# Nanobody substitutions at a GRAM domain interface

The starting design is a nanobody (VHH) that rests all three CDR loops against strands and neighboring loops of its target, a GRAM domain-containing protein from Mesangiospermae.

Target sequence: MAEGGYEKVFQNTFENAPEEKLLKYYGCYLSTSAGPVAGVLYLSTAKVAFCSDDPLSYKVPESEEVRMSYYKVVITLQQLKAVNASTSKTNSVEKYIQIISVDNHEFWFMGFVYYDSAVKNLQGVLQARQS

Starting design: QVQLVESGGALVQPGGSLRLSCAASGFSVSTHSMRWYRQAPGKEREWVAGISKVTGSIWYEDSVKGRFTISRDDARNTVYLQMNSLKPEDTAVYYCAKQSDVFYLGYYEYWGQGTQVTVSS

A model of the two together, with the target as the first chain:
């Protein structure tokens, strides 16, 4: 077991600056076209980063080859444009966070155990950056 | 295989209107983030509008807000860009794109061939 829990997982999973500190982490799901993917969303002094719990299979483009890889999303704090809380119109218990990067790509997260904390802290770092 | 085919580009006078279409195949437009980009001669490609995959919420680049409307027709698997009050600075090749969720540290996009919009008096 990694000493320090999610701090050590964060350090081993992503390329991080030497002075970068992990601030928060959240169990959640990333919404994909193949369904929700379980993982952890990390908030650090430099980025918002997601990594899936398990490697997922995918078909290599223009090939019959199937490979396994962790699902990762990395958005630096300078790349954050918007953090939007949202609730499904058809299912009021489905709570989402939409993150939009400055290049207008979107990422949808759901299934947070600590949803209000995630919204507060993610929106807080965006507002502190005053983008 | 993923394909995006834009159509509807034309020569129009300032103040005119056009509706661009993007016919998609190989995936459903309702389950992917769809967007329009444009590229004027000698300039970098710029994002114009997006429609989100989860809620269908819509967002626009500031210079087109209030003039352009993105929409989709799930039954026809088609995305539209309604362009009103066209200005000469809207002259560009317009591209439809989808945001892929295939793994390489986030995302990449598939693009169509583009359709030319020219706004000239």

In the binder's CDR1, S33 hydrogen-bonds to target E106, and R35 to the backbone of target N104. CDR2 gathers around target W108, while binder W59 lies against target I100, N104 and E106. CDR3 stretches from target H105 to a patch of target L56, Y58, Y70 and Y71.

All structures and binding effects here are computed, not measured. Each candidate carries substitutions in the reference, meaning the best binder design so far.

## Candidate 1

Problem: What does E109D in CDR3 do to the starting design?

Solution: It is predicted to strengthen binding and becomes the reference. Aspartate keeps glutamate's hydrogen bond to target H105, though in this model it no longer packs against that residue. The shorter acid may make the same bond with less flexibility to give up.

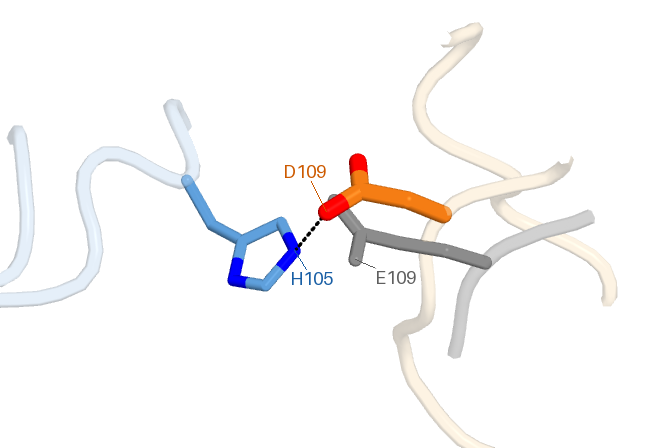
E109D beside target H105, with the old side chain in gray, the new one in orange and target residues in blue. Throughout, dashed lines are the polar contacts of just the one model drawn; the text goes by what most predictions agree on, which may be fewer bonds.

## Candidate 2

Problem: How does S57G+Y108T, spanning CDR2 and CDR3, compare with the reference?

Solution: The pair is predicted to bind worse. Binder S57 grazes target Q98 and W108, and binder Y108 grazes target H105, but neither replacement keeps a lasting contact. Binder S52 also trades packing for hydrogen bonds to target E106 and W108. Either substitution could be responsible.

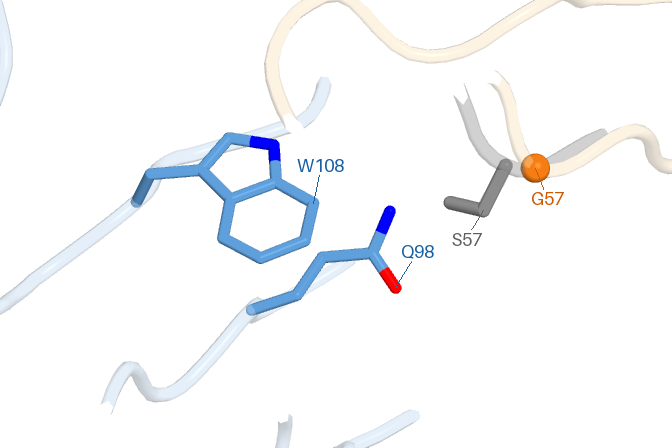
S57G near target Q98 and W108.

## Candidate 3

Problem: What follows from S33G in CDR1?

Solution: The predicted effect is strongly negative. Serine hydrogen-bonds to target E106 and packs against it, whereas glycine hardly reaches it. Binder W59 loses its packing there too, suggesting that the small hydroxyl helps organize the site.

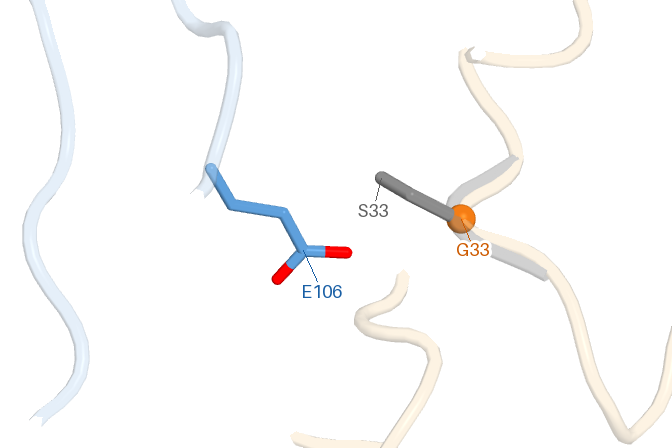
S33G beside target E106.

## Candidate 4

Problem: How does W59L in CDR2 fare?

Solution: It is a far poorer predicted binder. Tryptophan covers target I100, N104 and E106 and hydrogen-bonds to the asparagine. Leucine lacks both the broad ring and the hydrogen-bond donor, a plausible cause, although this candidate cannot be placed reliably on the target.

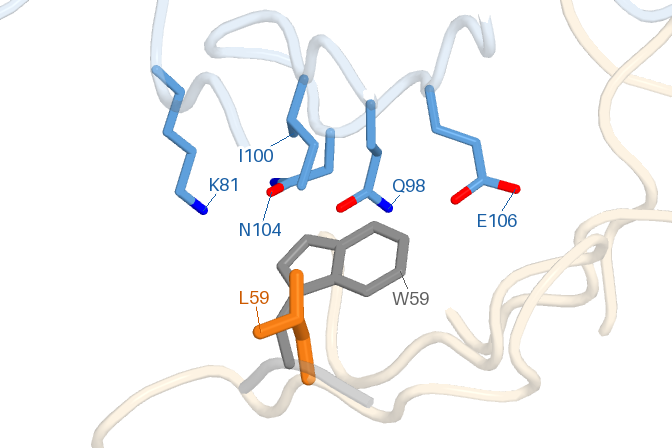
W59L with target I100, N104 and E106.

## Candidate 5

Problem: What is the effect of Y107V in CDR3?

Solution: It is computed to be favorable and joins D109 in the reference. Before the substitution, the tyrosine hydrogen-bonds to target Y71 and lies against target Y71, V73 and F107. Valine instead nestles against target H105 and F107. A compact nonpolar group may fit well enough to outweigh the lost bond.

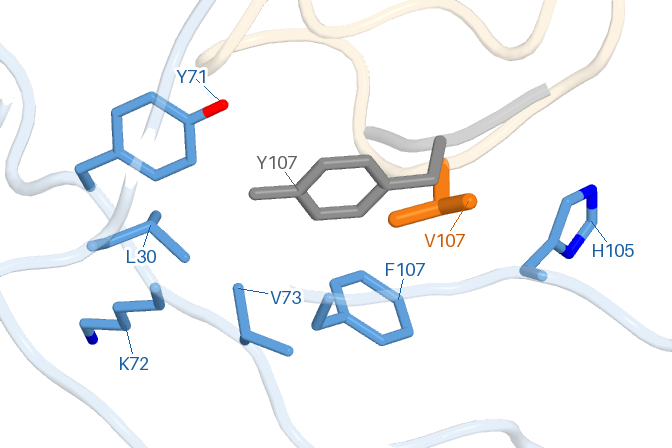
Y107V among target Y71, V73, H105 and F107.

## Candidate 6

Problem: Does V54M+D101E, in CDR2 and CDR3, help or hurt?

Solution: The pair is predicted to bind better, and both substitutions are carried forward. Methionine, like valine, contacts target Y96 and W108, and its flexible chain may follow those rings more closely. Glutamate retains the hydrogen bonds to target S33 but drops a backbone bond to target Y71. Binder K53 gains a bond to target S31. Neither substitution can be credited alone.

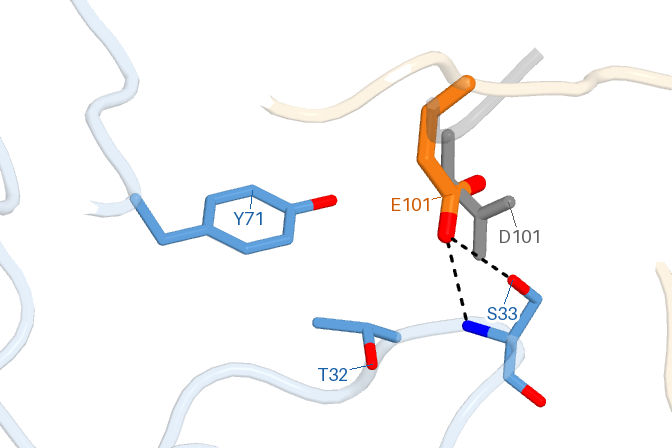
D101E near target T32, S33 and Y71.

## Candidate 7

Problem: What happens with M54L+E101D at the same positions?

Solution: The combination is predicted to weaken binding. Leucine contacts target W108 but loses target Y96, while aspartate restores the backbone bond to target Y71. Reduced aromatic packing is a possible cause, though the two effects are not separated.

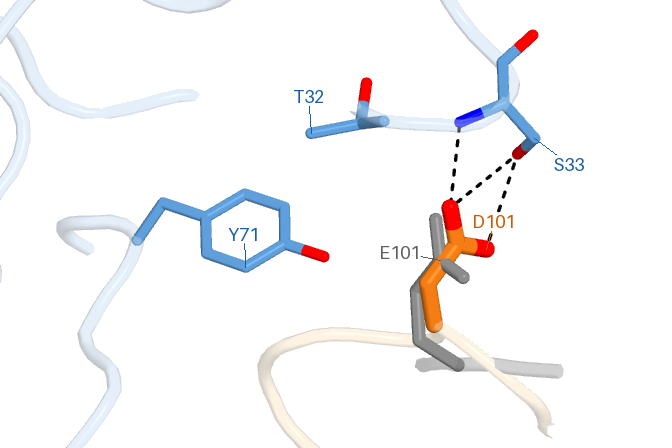
E101D near target T32, S33 and Y71.

## Candidate 8

Problem: How does S52Q in CDR2 compare with the reference?

Solution: It is computed to be highly unfavorable. Serine sits against target W108, while glutamine turns to target E106. Hydrogen bonds from binder K53 to target S31 and binder W59 to target N104 are lost, so the larger residue probably unsettles its neighbors.

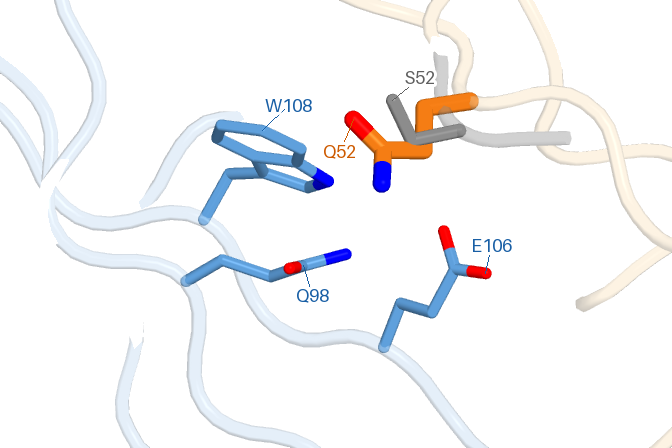
S52Q among target Q98, E106 and W108.

## Candidate 9

Problem: What does M54Y+T55I do in CDR2?

Solution: The predicted effect is negative. Tyrosine adds a hydrogen bond to target S31, but binder K53 loses its bond to that residue's backbone. Both substituted positions keep target W108 and lose target Y96, and binder position 55 gives up its backbone bond to target K89. Coverage of both target rings may matter.

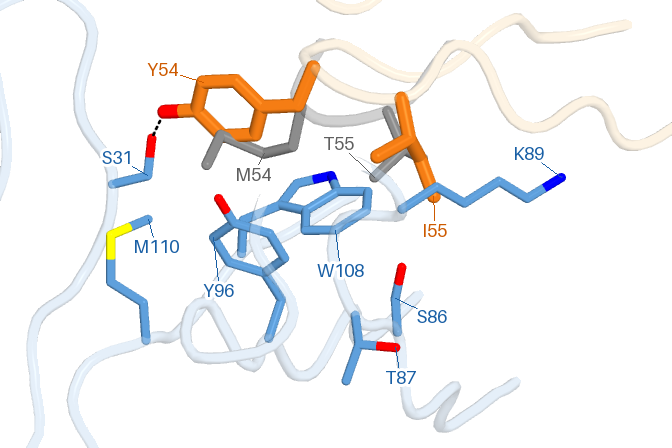
M54Y+T55I with target S31, K89, Y96 and W108.

## Candidate 10

Problem: What follows from Y108D in CDR3?

Solution: This candidate is a poorer predicted binder. Tyrosine only brushes target H105, and aspartate makes no persistent contact. The cost may be indirect, through loop shape, since binder F103 loses its packing against target L56 and Y58.

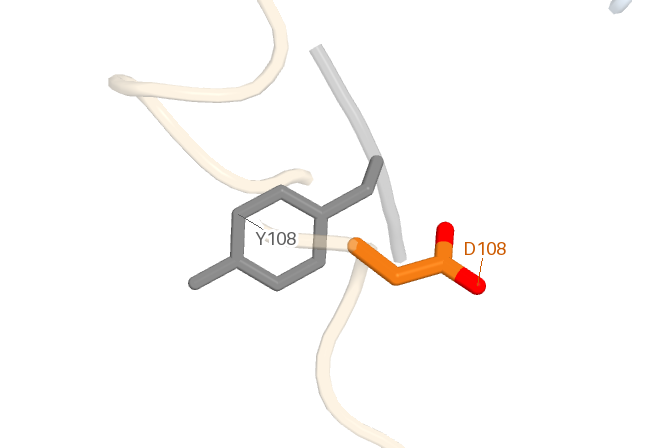
Y108D, with the old binder laid onto the new pose and no target residue close enough to draw.

## Candidate 11

Problem: How does F103T in CDR3 fare?

Solution: It is predicted to weaken binding greatly. Phenylalanine lies among target L56, Y58, S69, Y70 and Y71, and threonine holds none of them. This largely aromatic patch appears to need a large nonpolar partner. New contacts from binder V102 to target L30 and V73 do not compensate.

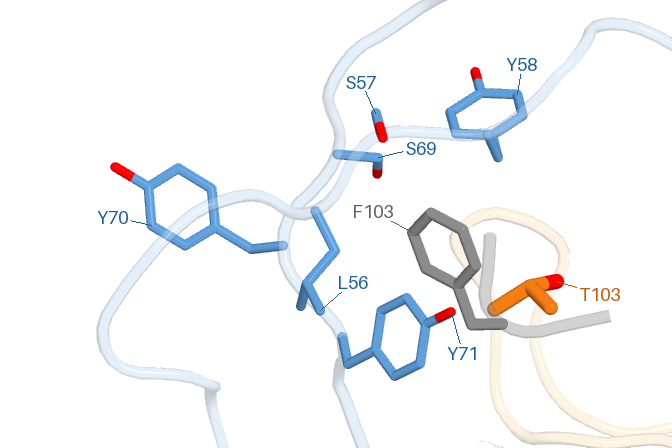
F103T with target L56, Y58, S69, Y70 and Y71.

## Candidate 12

Problem: Does S52T+W59Q in CDR2 help or hurt?

Solution: The pair is predicted to bind much worse. Binder position 52 shifts from target W108 to target E106. Glutamine merely skims target I100, giving up tryptophan's packing and its bond to target N104. Both positions are sensitive when changed singly, so either could contribute.

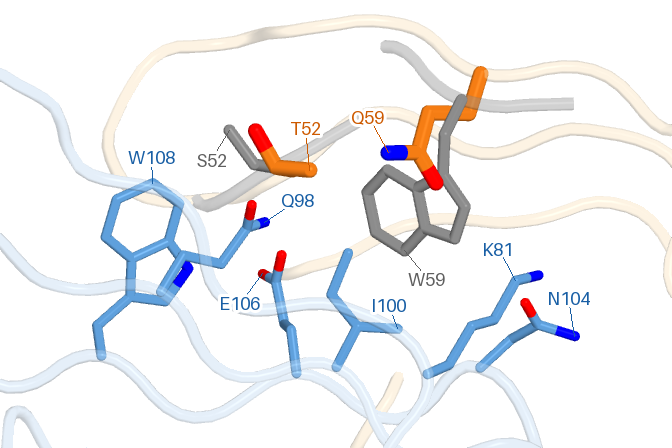
S52T+W59Q with target I100, N104, E106 and W108.

## Candidate 13

Problem: What is the effect of Q99E in CDR3?

Solution: It is computed to be strongly unfavorable. Glutamine rests against target H105 and hydrogen-bonds to the backbone of target E106. Glutamate lacks the amide donor and would bring negative charge near that acidic residue. This explanation is tentative, as no dependable bound arrangement emerges.

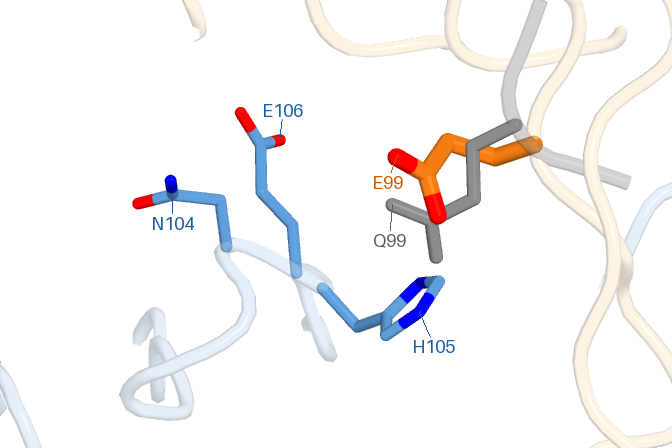
Q99E near target N104, H105 and E106.

## Candidate 14

Problem: What happens with K53T+Q99Y, in CDR2 and CDR3?

Solution: The result is a much poorer predicted binder. Lysine hydrogen-bonds to target S31 and lies along target W108, a reach that threonine probably lacks. Tyrosine may be too bulky for glutamine's place beside target H105. The candidate's placement is too uncertain to confirm either idea.

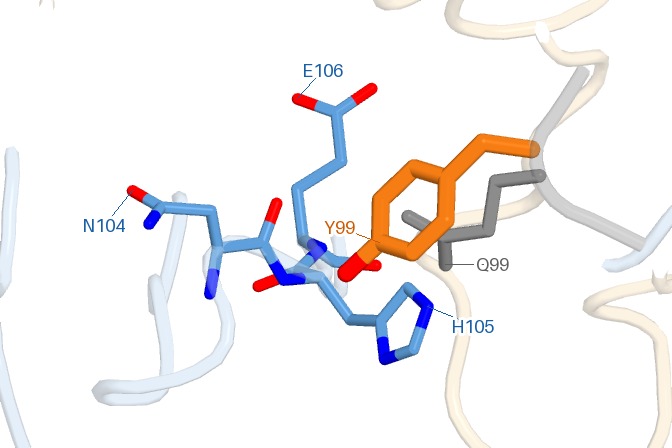
Q99Y near target N104, H105 and E106, with the candidate laid onto the earlier design's pose.

## Candidate 15

Problem: How does S57G fare on its own?

Solution: It is predicted to weaken binding. Serine's glancing contacts with target Q98 and W108 vanish, and binder S52 again swaps packing for hydrogen bonds. Binder T55 also loses target Y96. Glycine may loosen CDR2, which could contribute to the outcome of candidate 2 as well.

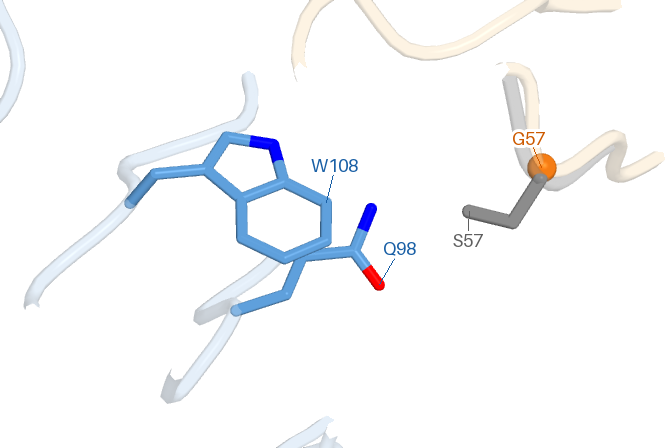
S57G beside target Q98 and W108.

## Candidate 16

Problem: What does S33R do in CDR1?

Solution: The predicted effect is sharply negative. Arginine replaces serine's hydrogen bond to target E106 with a salt bridge and also bonds to the backbone of target N104. However, binder R35 and W59 lose their own bonds to target N104. The long side chain seems to displace more useful interactions than it adds.

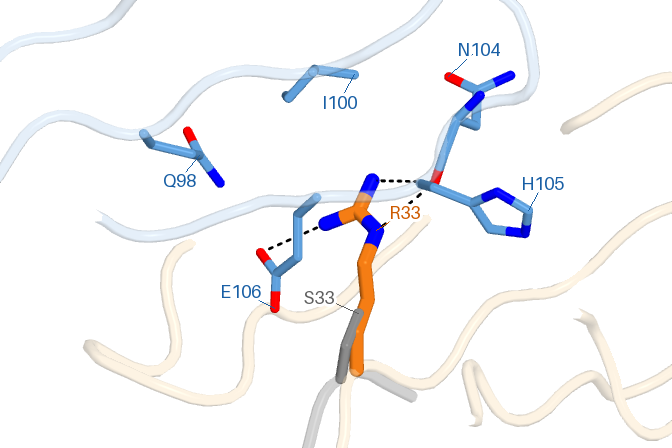
S33R with target N104, H105 and E106.

## Candidate 17

Problem: How does F103Y+Y104I in CDR3 compare with the reference?

Solution: It is computed to be unfavorable. The new tyrosine leaves most of phenylalanine's patch and contacts target L30, Y71, V73 and F107. Isoleucine keeps its predecessor's contact with target Y58 and adds target S69, Y70 and Y71. Neither reaches target L56, so the patch appears only partly refilled.

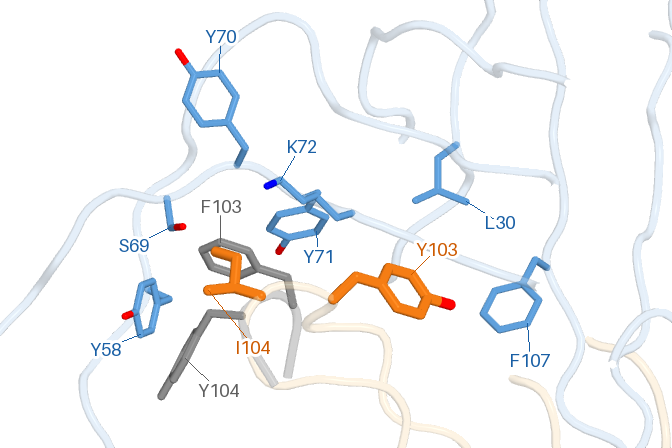
F103Y+Y104I with target L30, Y58, Y70, Y71 and F107.

## Candidate 18

Problem: What follows from E101H in CDR3?

Solution: This candidate is predicted to bind worse. Glutamate hydrogen-bonds to the backbone and side chain of target S33, whereas histidine leans against target Y71. A carboxylate seems better suited to the donors on that target loop.

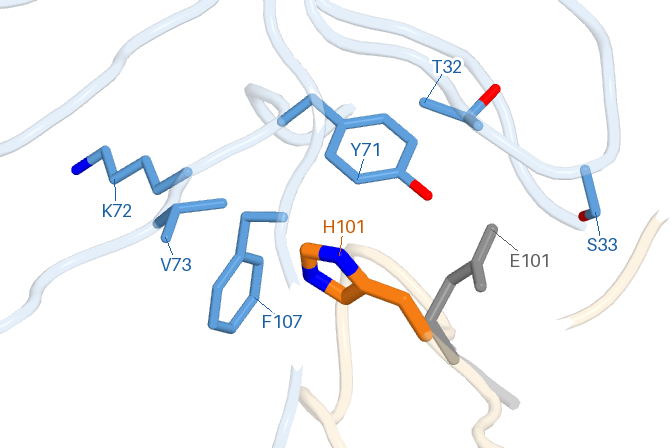
E101H near target T32, S33 and Y71.

## What the predictions favor

The best design is candidate 6, which carries V54M+D101E+Y107V+E109D. It is predicted to bind far better than the start, and its interface is modelled with confidence.

Final sequence: QVQLVESGGALVQPGGSLRLSCAASGFSVSTHSMRWYRQAPGKEREWVAGISKMTGSIWYEDSVKGRFTISRDDARNTVYLQMNSLKPEDTAVYYCAKQSEVFYLGVYDYWGQGTQVTVSS

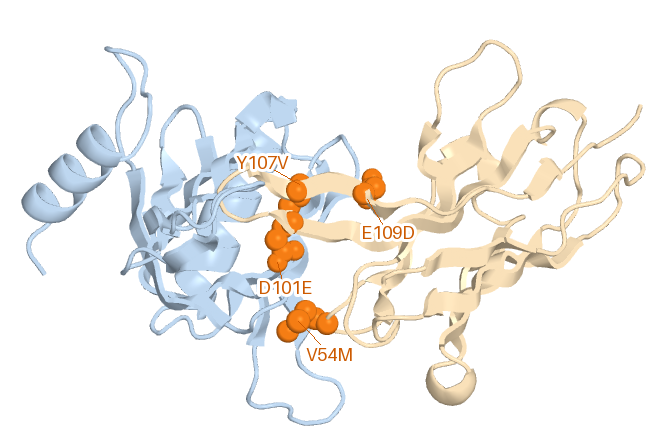
The whole final complex, with the target in pale blue, the binder in pale orange and side chains that differ from the start as orange spheres.

Along target N104 to E106, the predictions favor a closely fitted set of binder residues: a small hydroxyl at 33, tryptophan at 59 and a neutral amide at 99. Beside target H105, they prefer compact valine at binder 107 and the shorter acid at 109.

Around target Y96 and W108, they favor small S52, long K53 and T55 in the binder, with methionine at 54 supported only together with glutamate at 101. That acid engages target S33, while binder F103 supplies the nonpolar ring for the target's tyrosine-rich patch.

The predictions argue against shrinking the binder's aromatics at 59 and 103, enlarging 33 or 52, placing an acid at 99, or introducing glycine at 33 or 57. They also favor keeping binder Y108, despite its faint contact with the target.